The surface of the bacterial acyl carrier protein covered in this work was mostly helical. It took in the helices and loops near the C-terminus, together with a small patch near the N-terminus, and mixed charged side chains with nonpolar ones. The binder was an antibody Fv.

Target sequence: MESLRELKDRIRTLVAEQLGLDVAEVDPEANILDDLGADSLDVVELVMILEDEFDIEVPDEAAEAMRTIADFERYVAKQVA

Starting design: VH: EVQLVESGGGLVQPGGSLRLSCAASEFTLSRYEMSWVRQAPGKGLEWVSVIWPSGSTYYADSVKGRFTISRDNSKNTLYLQMNSLRAEDTGVYYCARGMPPPGYYWGQGTLVTVSS VL: DIQMTQSPSSLSASVGDRVTITCQASQDIDDFLNWYQQKPGKAPKLLIFDATKLQTGVPSRFSASGSGTDFTFTISSLQPEDIATYYCHQDLGKIWTFGQGTRLEIK

Folding the sequences together gives this model.
């Protein structure tokens, strides 16, 4: 069973890779669009990556409601725990 | 704005059945974690059951096998079918919306009284 | 299941007092902890989510801290309208667990 810390680290790594950032630049409380420079396509691709990585389903309206990396971390943690 | 309205509560004898409804407005119910939470008179909150967007359901041990959570997406309504009711099932039943954010909206509750 | 132990069960305080309520989780729940206020005959009202974050519209006299297993909820200066029962709520994973509640009264 993956720990919460390990799960968060994996998510932040995936976000950094998708957005071309250093992991140190991925502030979990930052707004993905406004602060990290993602566009709507980046968010769609991130959701698909998380769905594949964690074998979960993230409906489009749920993804649109999640603004920060922490939002995604919480959603994924609830699905896999 | 977001609203959850429970109905279907009432007085029922032990061993009886009751179906609760929770009508959702201003959001699509099937896209959220939806829970039933109950509260016996003068007692604390007790989680009862959840249905996830995937359709997966989970139940508290105290109700497993007797209660069934479900939804009708065409009516945007959550249900709790309660069978083999016991006196200890007496309480106010709330429906609540959880994840994804923003979350934790609660209805006003509906009273279920299980008494001879 | 994750168990939440909330203290104290009841509390009396004067207007203007600092009030502190605690919750302890039976295992590490990181920041998956919320605080609710419930007045008689009403649904619970969310005050604090994700352990420390104040819900929109909630007065700044309410605050909370903690992570992991130990969590604290504080009212910095008690007001008459704060008479209620307060609950902590863990939402890690697929099921929810609540503390037993703290009934707060004004002296």
């Amino acid at each position: 069973m993956e720990s919460l810390r390990e799960l968060k680290d994996r998510i932040r790594t995936l976000v950094a890779e998708q957005l071309g950032l250093d992991v140190a630049e991925v502030d979990p409380e930052a707004n993905i669009l406004d602060d990290l420079g993602a566009d709507s396509l980046d968010v769609v691709e991130l959701v698909m990556i998380l769905e594949d990585e964690f074998d979960i389903e993230v409906p489009d309206e749920a993804a649109e409601a999640m603004r920060t990396i922490a939002d995604f971390e919480r959603y994924v943690a609830k699905q896999v725990a | 704005e977001v609203q959850l309205v429970e109905s279907g509560g009432g007085l029922v004898q032990p061993g009886g059945s009751l179906r609760l409804s929770c009508a959702a407005s201003e959001f699509t119910l099937s896209r959220y974690e939806m829970s039933w939470v109950r509260q016996a008179p003068g007692k604390g909150l007790e989680w009862v059951s959840v249905i996830w967007p995937s359709g997966s359901t989970y139940y508290a041990d105290s109700v497993k096998g007797r209660f069934t959570i479900s939804r009708d997406n065409s009516k945007n309504t959550l249900y709790l079918q309660m069978n083999s009711l016991r006196a200890e099932d007496t309480g106010v039943y709330y429906c609540a919306r959880g994840m994804p954010p923003p979350g934790y909206y609660w209805g006003q509750g509906t009273l279920v009284t299980v008494s001879s | 299941d994750i168990q939440m132990t909330q203290s104290p069960s009841s509390l009396s305080a004067s207007v203007g007092d600092r009030v502190t309520i605690t919750c302890q989780a039976s295992q590490d729940i990181d920041d998956f902890l919320n605080w609710y206020q419930q007045k008689p005959g009403k649904a619970p009202k969310l005050l604090i989510f994700d352990a420390t974050k104040l819900q929109t519209g909630v007065p700044s006299r309410f605050s909370a801290s903690g992570s992991g297993t130990d969590f604290t909820f504080t009212i910095s200066s008690l007001q008459p309208e704060d008479i209620a029962t307060y609950y902590c709520h863990q939402d890690l994973g697929k099921i929810w667990t609540f503390g037993q509640g703290t009934r707060l009264e004004i002296k």

All structures and binding outcomes here came from computer predictions, and none was measured. Residues are numbered sequentially along each chain. Those marked VH or VL belong to the antibody, and unmarked ones to the target. Each variant was built on and compared with the reference, the best design up to that point. The first reference was the starting design, which the prediction could not place reliably on the target.

## Variant 1: CDR-L1 and CDR-L2

VL p.Ile29Val/p.Phe32Leu/p.Lys53Tyr shrank two hydrophobic side chains in CDR-L1 and removed a positive charge from CDR-L2. None of the old residues had a known partner. The variant scored below the reference and was dropped. Its position was also uncertain, so contacts offered no explanation.

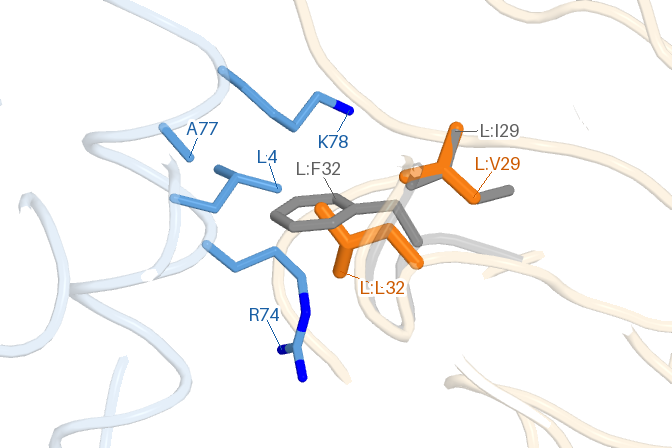
VL p.Phe32Leu and p.Ile29Val near target Leu4, Arg74, Ala77 and Lys78, with old side chains gray, new ones orange and target residues blue. Each close-up shows one of several predicted models, with close polar atoms joined by dashes; the description keeps to bonds found in a majority of the models.

## Variant 2: the third CDRs

VH p.Pro100Val/VH p.Pro102Phe/VL p.Leu92Glu replaced two CDR-H3 prolines and put an acid in CDR-L3, all at positions without established contacts. Predicted binding was weaker, and the reference stayed. No dependable pose emerged. Removing prolines may have loosened the loop, but the replacements could not be judged separately.

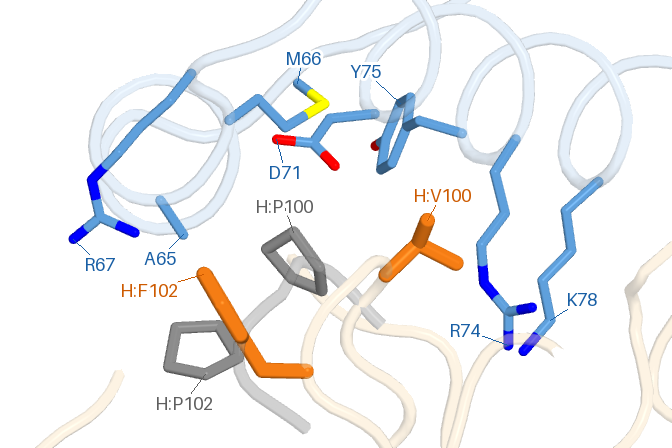
VH p.Pro100Val and p.Pro102Phe with target Ala65, Met66, Asp71, Arg74 and Tyr75.

## Variant 3: a proline and two aromatics

VH p.Pro53Ala/VH p.Tyr104Val/VL p.Phe32Arg removed rings from CDR-H2, CDR-H3 and CDR-L1, whose partners were still unknown. The modelled interaction was essentially unchanged, and the variant was not kept. Since neither design could be placed with confidence, the tie said little about what these positions tolerate in a formed interface.

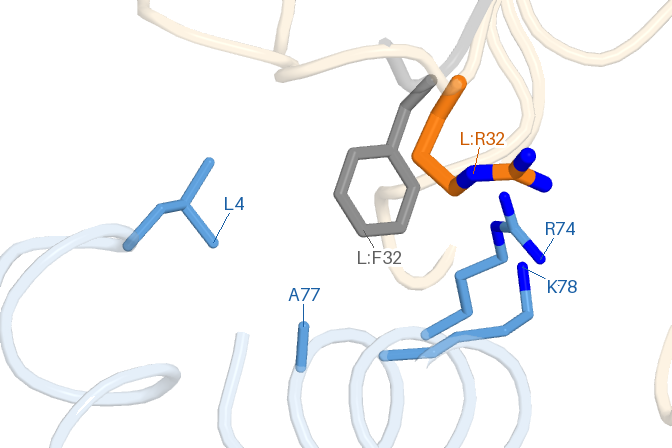
VL p.Phe32Arg beside target Leu4, Arg74, Ala77 and Lys78.

## Variant 4: CDR-H1 and CDR-L3

VH p.Glu33Gly/VL p.Leu92Lys/VL p.Gly93Tyr removed an acid from CDR-H1 and added a base and an aromatic ring to CDR-L3. The old residues had no assignable contacts. This variant was expected to be a weaker binder and was set aside. Again there was no reliable complex from which to read a cause.

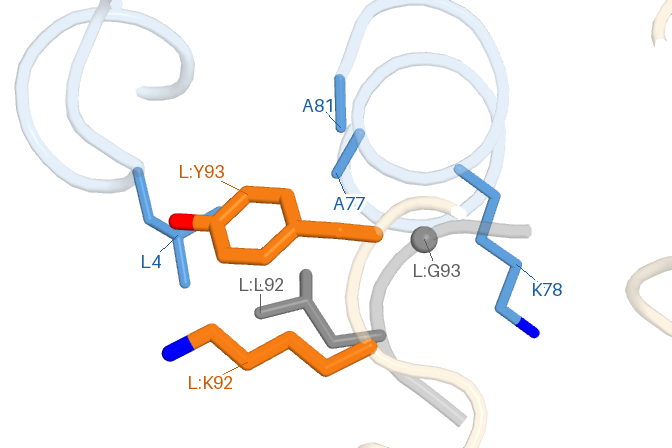
VL p.Gly93Tyr and p.Leu92Lys near target Leu4, Ala77, Lys78 and Ala81.

## Variant 5: VL position 50

VL p.Asp50Glu lengthened an acidic CDR-L2 side chain, as yet without a known partner, by one methylene. Predicted binding was stronger, and this became the reference.

The antibody now took up a well-defined position, with VL Glu50 lying against Arg74 and forming a salt bridge to it. The extra reach probably helped the carboxylate meet the arginine, despite the nearby negative charge of Glu29.

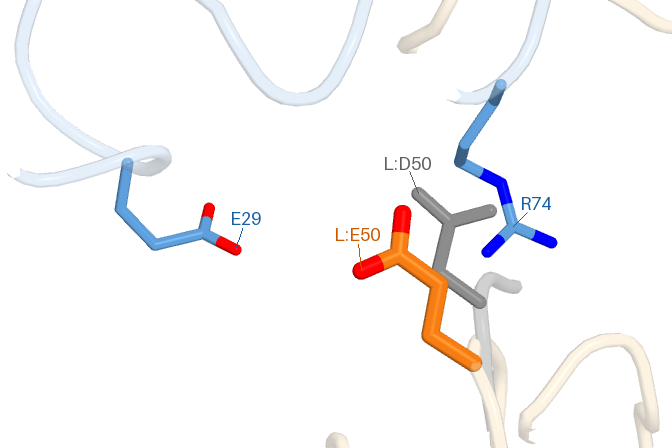
VL p.Asp50Glu with target Glu29 and Arg74.

## Variant 6: VH position 100

VH p.Pro100Leu replaced a CDR-H3 proline that rested on Ala65 and Met66. The modelled interaction got weaker, so the proline stayed. The pose became uncertain again. Leucine is hydrophobic too, which suggested that proline's compact shape or its restraint of the backbone mattered here.

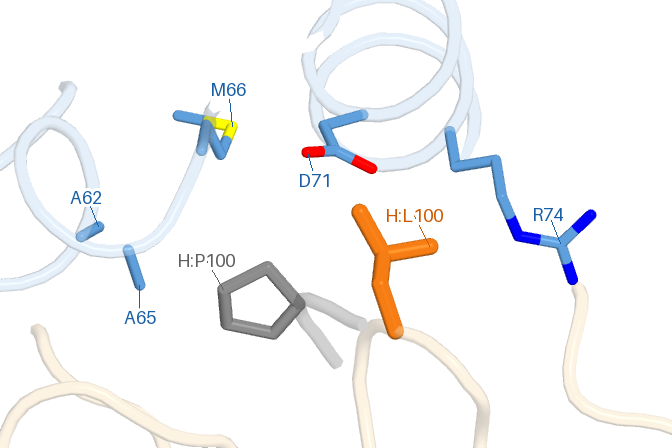
VH p.Pro100Leu among target Ala62, Ala65, Met66, Asp71 and Arg74.

## Variant 7: three polar side chains

In VH p.Tyr32Phe/VL p.Asp30Ile/VL p.Lys94Glu, each old residue had a partner. VH Tyr32 grazed Ala65, VL Asp30 lay against Leu4 and paired with Lys8, and VL Lys94 hydrogen-bonded to the backbone of Gln79. The variant scored far below the reference and was discarded. It had no trustworthy pose. Losing the salt bridge or reversing the lysine's charge could each have contributed, but this combination could not separate them.

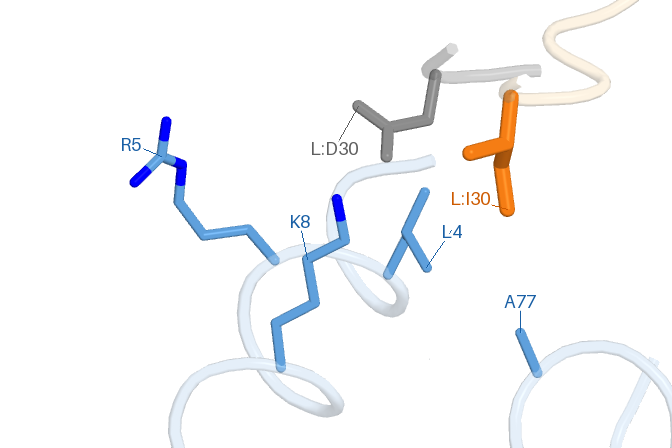
VL p.Asp30Ile near target Leu4, Arg5, Lys8 and Ala77.

## Variant 8: VH position 54

VH p.Ser54Gly removed a small CDR-H2 side chain that sat against Pro59. The result was expected to be a stronger binder and became the reference. VH Gly54 only brushed Pro59, so the contacts did not account for the gain. Glycine may have allowed the loop a more comfortable turn.

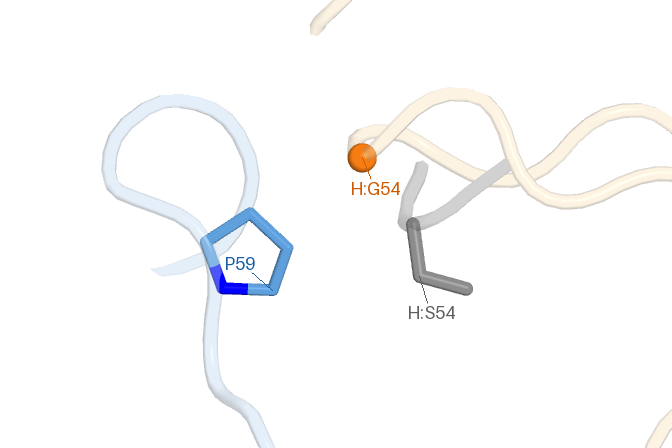
VH p.Ser54Gly next to target Pro59.

## Variant 9: VL position 94

VL p.Lys94Glu, now on its own, reversed the charge of the CDR-L3 residue that hydrogen-bonded to the Gln79 backbone. Predicted binding was far weaker, and the lysine was retained.

The antibody could no longer be placed reliably. A glutamate side chain cannot donate a hydrogen bond to a backbone carbonyl, and it may also have been repelled by the target's nearby C-terminus. This replacement alone could have explained variant 7, leaving the other two there unjudged.

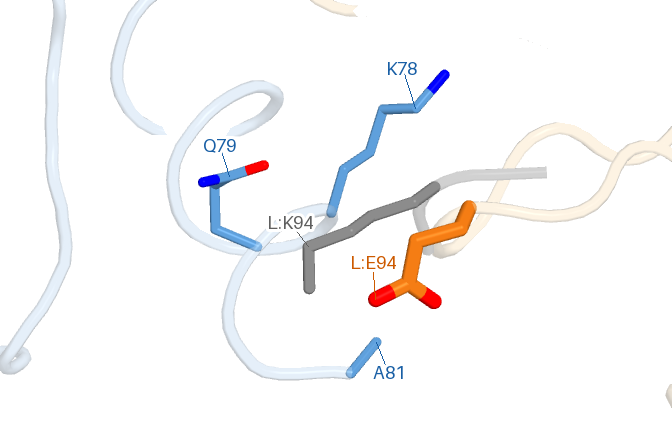
VL p.Lys94Glu with target Lys78, Gln79 and Ala81.

## Variant 10: VL position 32

VL p.Phe32Leu changed a CDR-L1 ring that lay across Leu4, Arg74, Ala77 and Lys78. The modelled interaction became much weaker, and the reference stood. No convincing pose remained. The broad, flat ring probably spanned the N-terminal patch and the last helix, including the nonpolar stems of the basic residues, in a way that branched leucine could not.

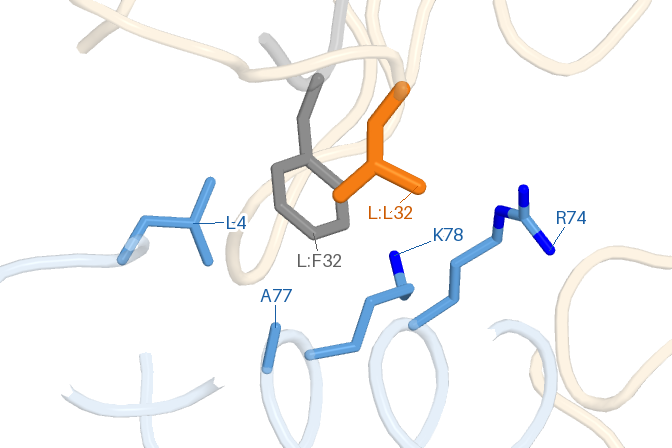
VL p.Phe32Leu with target Leu4, Arg74, Ala77 and Lys78.

## Variant 11: VH position 31

VH p.Arg31Ser shortened a CDR-H1 residue that contacted Glu61 and Ala65 and made a salt bridge with Glu64. The variant scored above the reference and took its place.

VH Ser31 settled against Pro59 and Glu61, while VH Thr28 and VH Tyr32 gained hydrogen bonds to Glu61. VH Pro53 left Ala62, and VL Gly93 and VL Lys94 lost their hydrogen bonds to Lys78 and Gln79. The smaller side chain apparently let CDR-H1 fit around Glu61, which may have been worth more than the salt bridge and the other lost contacts.

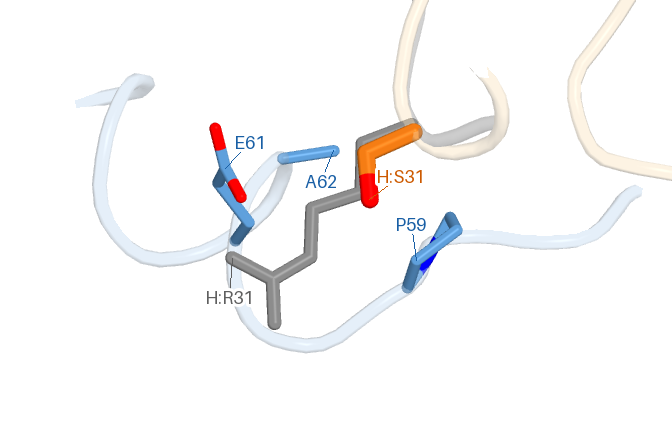
VH p.Arg31Ser near target Pro59, Glu61 and Ala62, with the old binder laid onto the new pose.

## Variant 12: VH position 100 again

VH p.Pro100Phe put an aromatic ring where the proline touched Ala62, Ala65 and Met66. This was expected to be a weaker binder and was not carried forward.

VH Phe100 kept both alanine contacts but exchanged Met66 for Tyr75. VH Met99 came off Arg74, and the backbones of VL Asp91 and VL Lys94 lost hydrogen bonds to Lys78. As with leucine, a larger and less constrained residue seemed to disturb the fit.

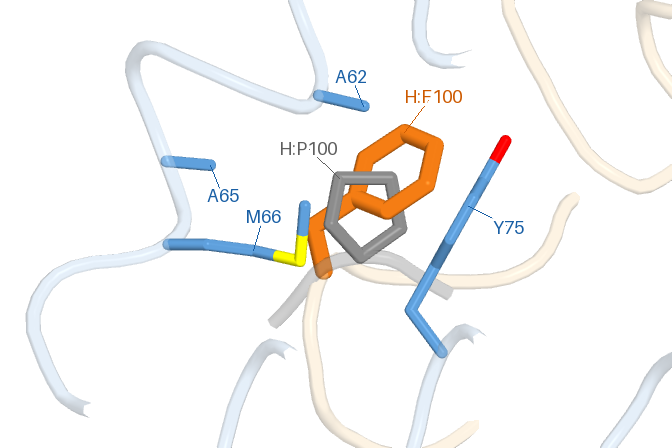
VH p.Pro100Phe among target Ala62, Ala65, Met66 and Tyr75.

## Variant 13: VH position 52

VH p.Trp52Phe reduced a CDR-H2 aromatic that covered Tyr75, Lys78 and Gln79. Predicted binding weakened, so tryptophan stayed. VH Phe52 still met Lys78 and Gln79 but no longer Tyr75. VL Phe32 also lost touch with Lys78, although the VL Gly93 backbone regained its hydrogen bond there. The larger indole was probably needed to span this stretch of helix.

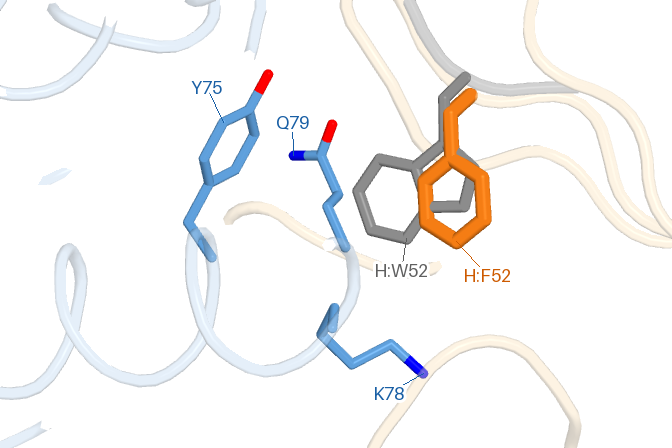
VH p.Trp52Phe against target Tyr75, Lys78 and Gln79.

## Variant 14: CDR-H3 and CDR-L1

VH p.Met99Val/VH p.Pro101Arg/VL p.Asp31Ser altered three interface residues. VH Met99 lay on Arg74, Tyr75 and Lys78, VH Pro101 touched Asp71, and VL Asp31 formed a salt bridge with Arg74. The modelled interaction got far stronger, making this the reference.

VH Arg101 formed a salt bridge with Asp71 and lay along Arg67 despite their shared charge. VH Val99 kept Arg74 and Lys78, while VL Ser31 merely skimmed Leu4. Elsewhere, VH Ser31 gained a hydrogen bond to the Glu61 backbone as VH Thr28 and VH Tyr32 lost their bonds to that residue. VH Tyr32 settled onto Ala65, and VH Pro53 returned to Ala62. The new charge pair was a plausible contributor, but no replacement was tested alone.

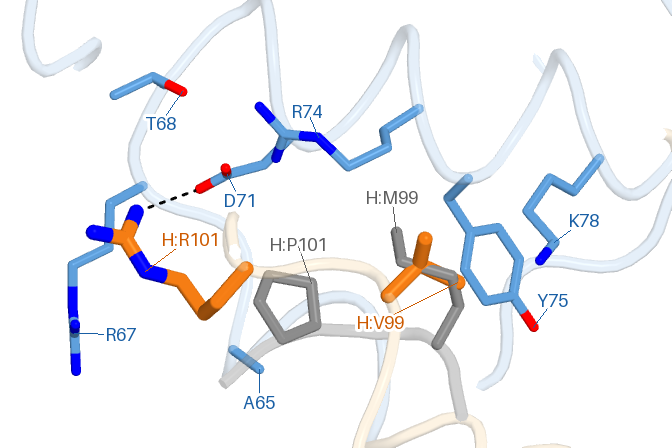
VH p.Pro101Arg and p.Met99Val with target Arg67, Asp71, Arg74, Tyr75 and Lys78.

## Variant 15: VH position 32

VH p.Tyr32Gly removed the CDR-H1 ring resting on Ala65. The variant scored well below the reference and was dropped.

VH Gly32 made no lasting contact. The hydrogen bond from VH Ser31 to Glu61 disappeared, as did the contacts of VH Pro100 and VH Pro102 with Arg74. New hydrogen bonds from VH Ser30 to Glu61 and VH Tyr104 to Arg74 did not compensate. The tyrosine probably supported both loops as well as covering the alanine.

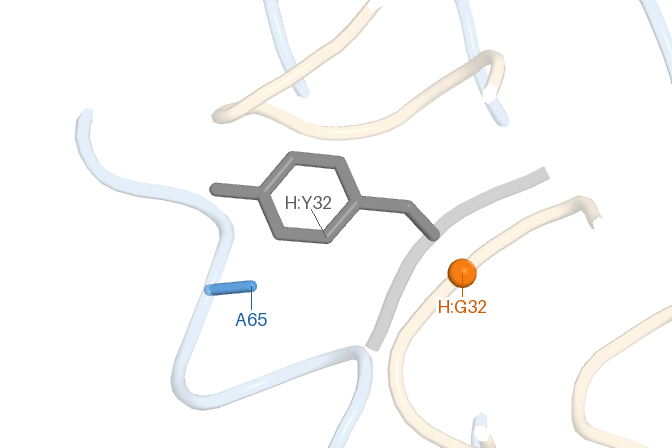
VH p.Tyr32Gly beside target Ala65.

## Variant 16: CDR-H1 and CDR-H3

VH p.Tyr32Ala/p.Pro100Asn/p.Tyr104Phe came next. VH Tyr32 sat on Ala65, and VH Tyr104 made only glancing contact with Lys78. VH Pro100 nestled among Ala65, Met66, Asp71 and Tyr75, with its backbone hydrogen-bonded to Arg74. Predicted binding was much weaker, and the reference was kept. The pose was no longer reliable. This agreed with the earlier single replacements at VH positions 32 and 100, though each share of the loss was unknown.

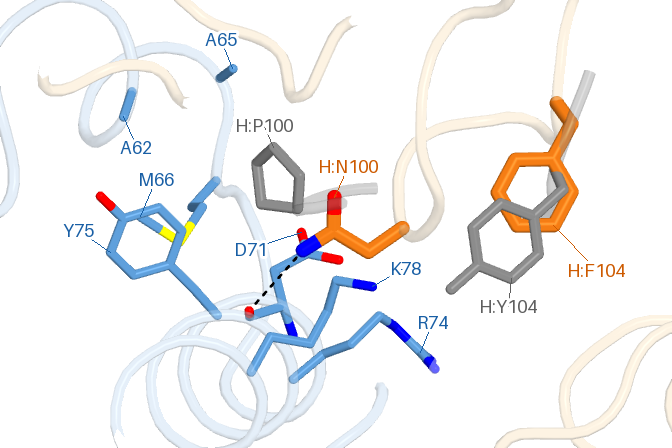
VH p.Pro100Asn and p.Tyr104Phe near target Ala65, Met66, Asp71, Arg74, Tyr75 and Lys78.

## Variant 17: three loops

VH p.Gly54Asn/VH p.Arg101Asn/VL p.Phe32Ile changed the glycine just touching Pro59, the arginine that met Arg67 and paired with Asp71, and the ring lying on Leu4 and Ala77. The variant was expected to be a far weaker binder and was not adopted.

The antibody shifted, leaving only faint contacts from VH Asn54 to Gln79, VH Asn101 to Ala65 and Arg74, and VL Ile32 to Leu4 and Arg74. VH Trp52 traded Tyr75 for Ala81, and VH Tyr32 left Ala65. Losing both a salt bridge and an aromatic contact plausibly unseated the interface, but the three effects were not separable.

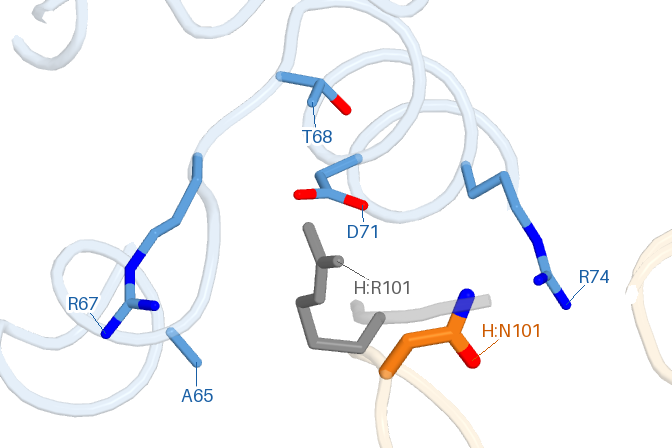
VH p.Arg101Asn with target Ala65, Arg67, Asp71 and Arg74.

## What the predictions favored

The best design overall was variant 14, which carried VH p.Arg31Ser/p.Ser54Gly/p.Met99Val/p.Pro101Arg and VL p.Asp31Ser/p.Asp50Glu. It had a confidently modelled interface and far stronger predicted binding than the starting design.

Final design: VH: EVQLVESGGGLVQPGGSLRLSCAASEFTLSSYEMSWVRQAPGKGLEWVSVIWPGGSTYYADSVKGRFTISRDNSKNTLYLQMNSLRAEDTGVYYCARGVPRPGYYWGQGTLVTVSS VL: DIQMTQSPSSLSASVGDRVTITCQASQDIDSFLNWYQQKPGKAPKLLIFEATKLQTGVPSRFSASGSGTDFTFTISSLQPEDIATYYCHQDLGKIWTFGQGTRLEIK

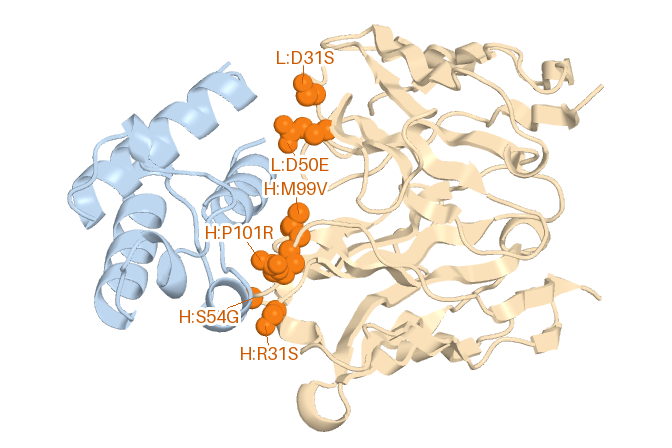
The whole final complex, with the target pale blue, the binder pale orange and side chains that differ from the start shown as orange spheres.

The predictions favored large aromatics against the target's helices: VH Trp52 across Tyr75, Lys78 and Gln79, VH Tyr32 on Ala65, and VL Phe32 on Leu4 and Ala77. They also favored a compact, rigid VH Pro100 among Ala65, Met66, Asp71 and Tyr75, and small residues at VH positions 31 and 54, near Glu61 and Pro59.

The preferred charges varied across the surface. Glutamate suited VL position 50, although its salt-bridge partner had changed from Arg74 to Lys8 in the final model. Lysine suited VL position 94, beside the Gln79 backbone. VH Arg101 paired with Asp71 and VH Glu33 with Lys78, but neither was tested in isolation.

On these predictions, the changes to avoid were shrinking the three aromatics, putting a bulky residue in place of VH Pro100, and placing an acid at VL position 94.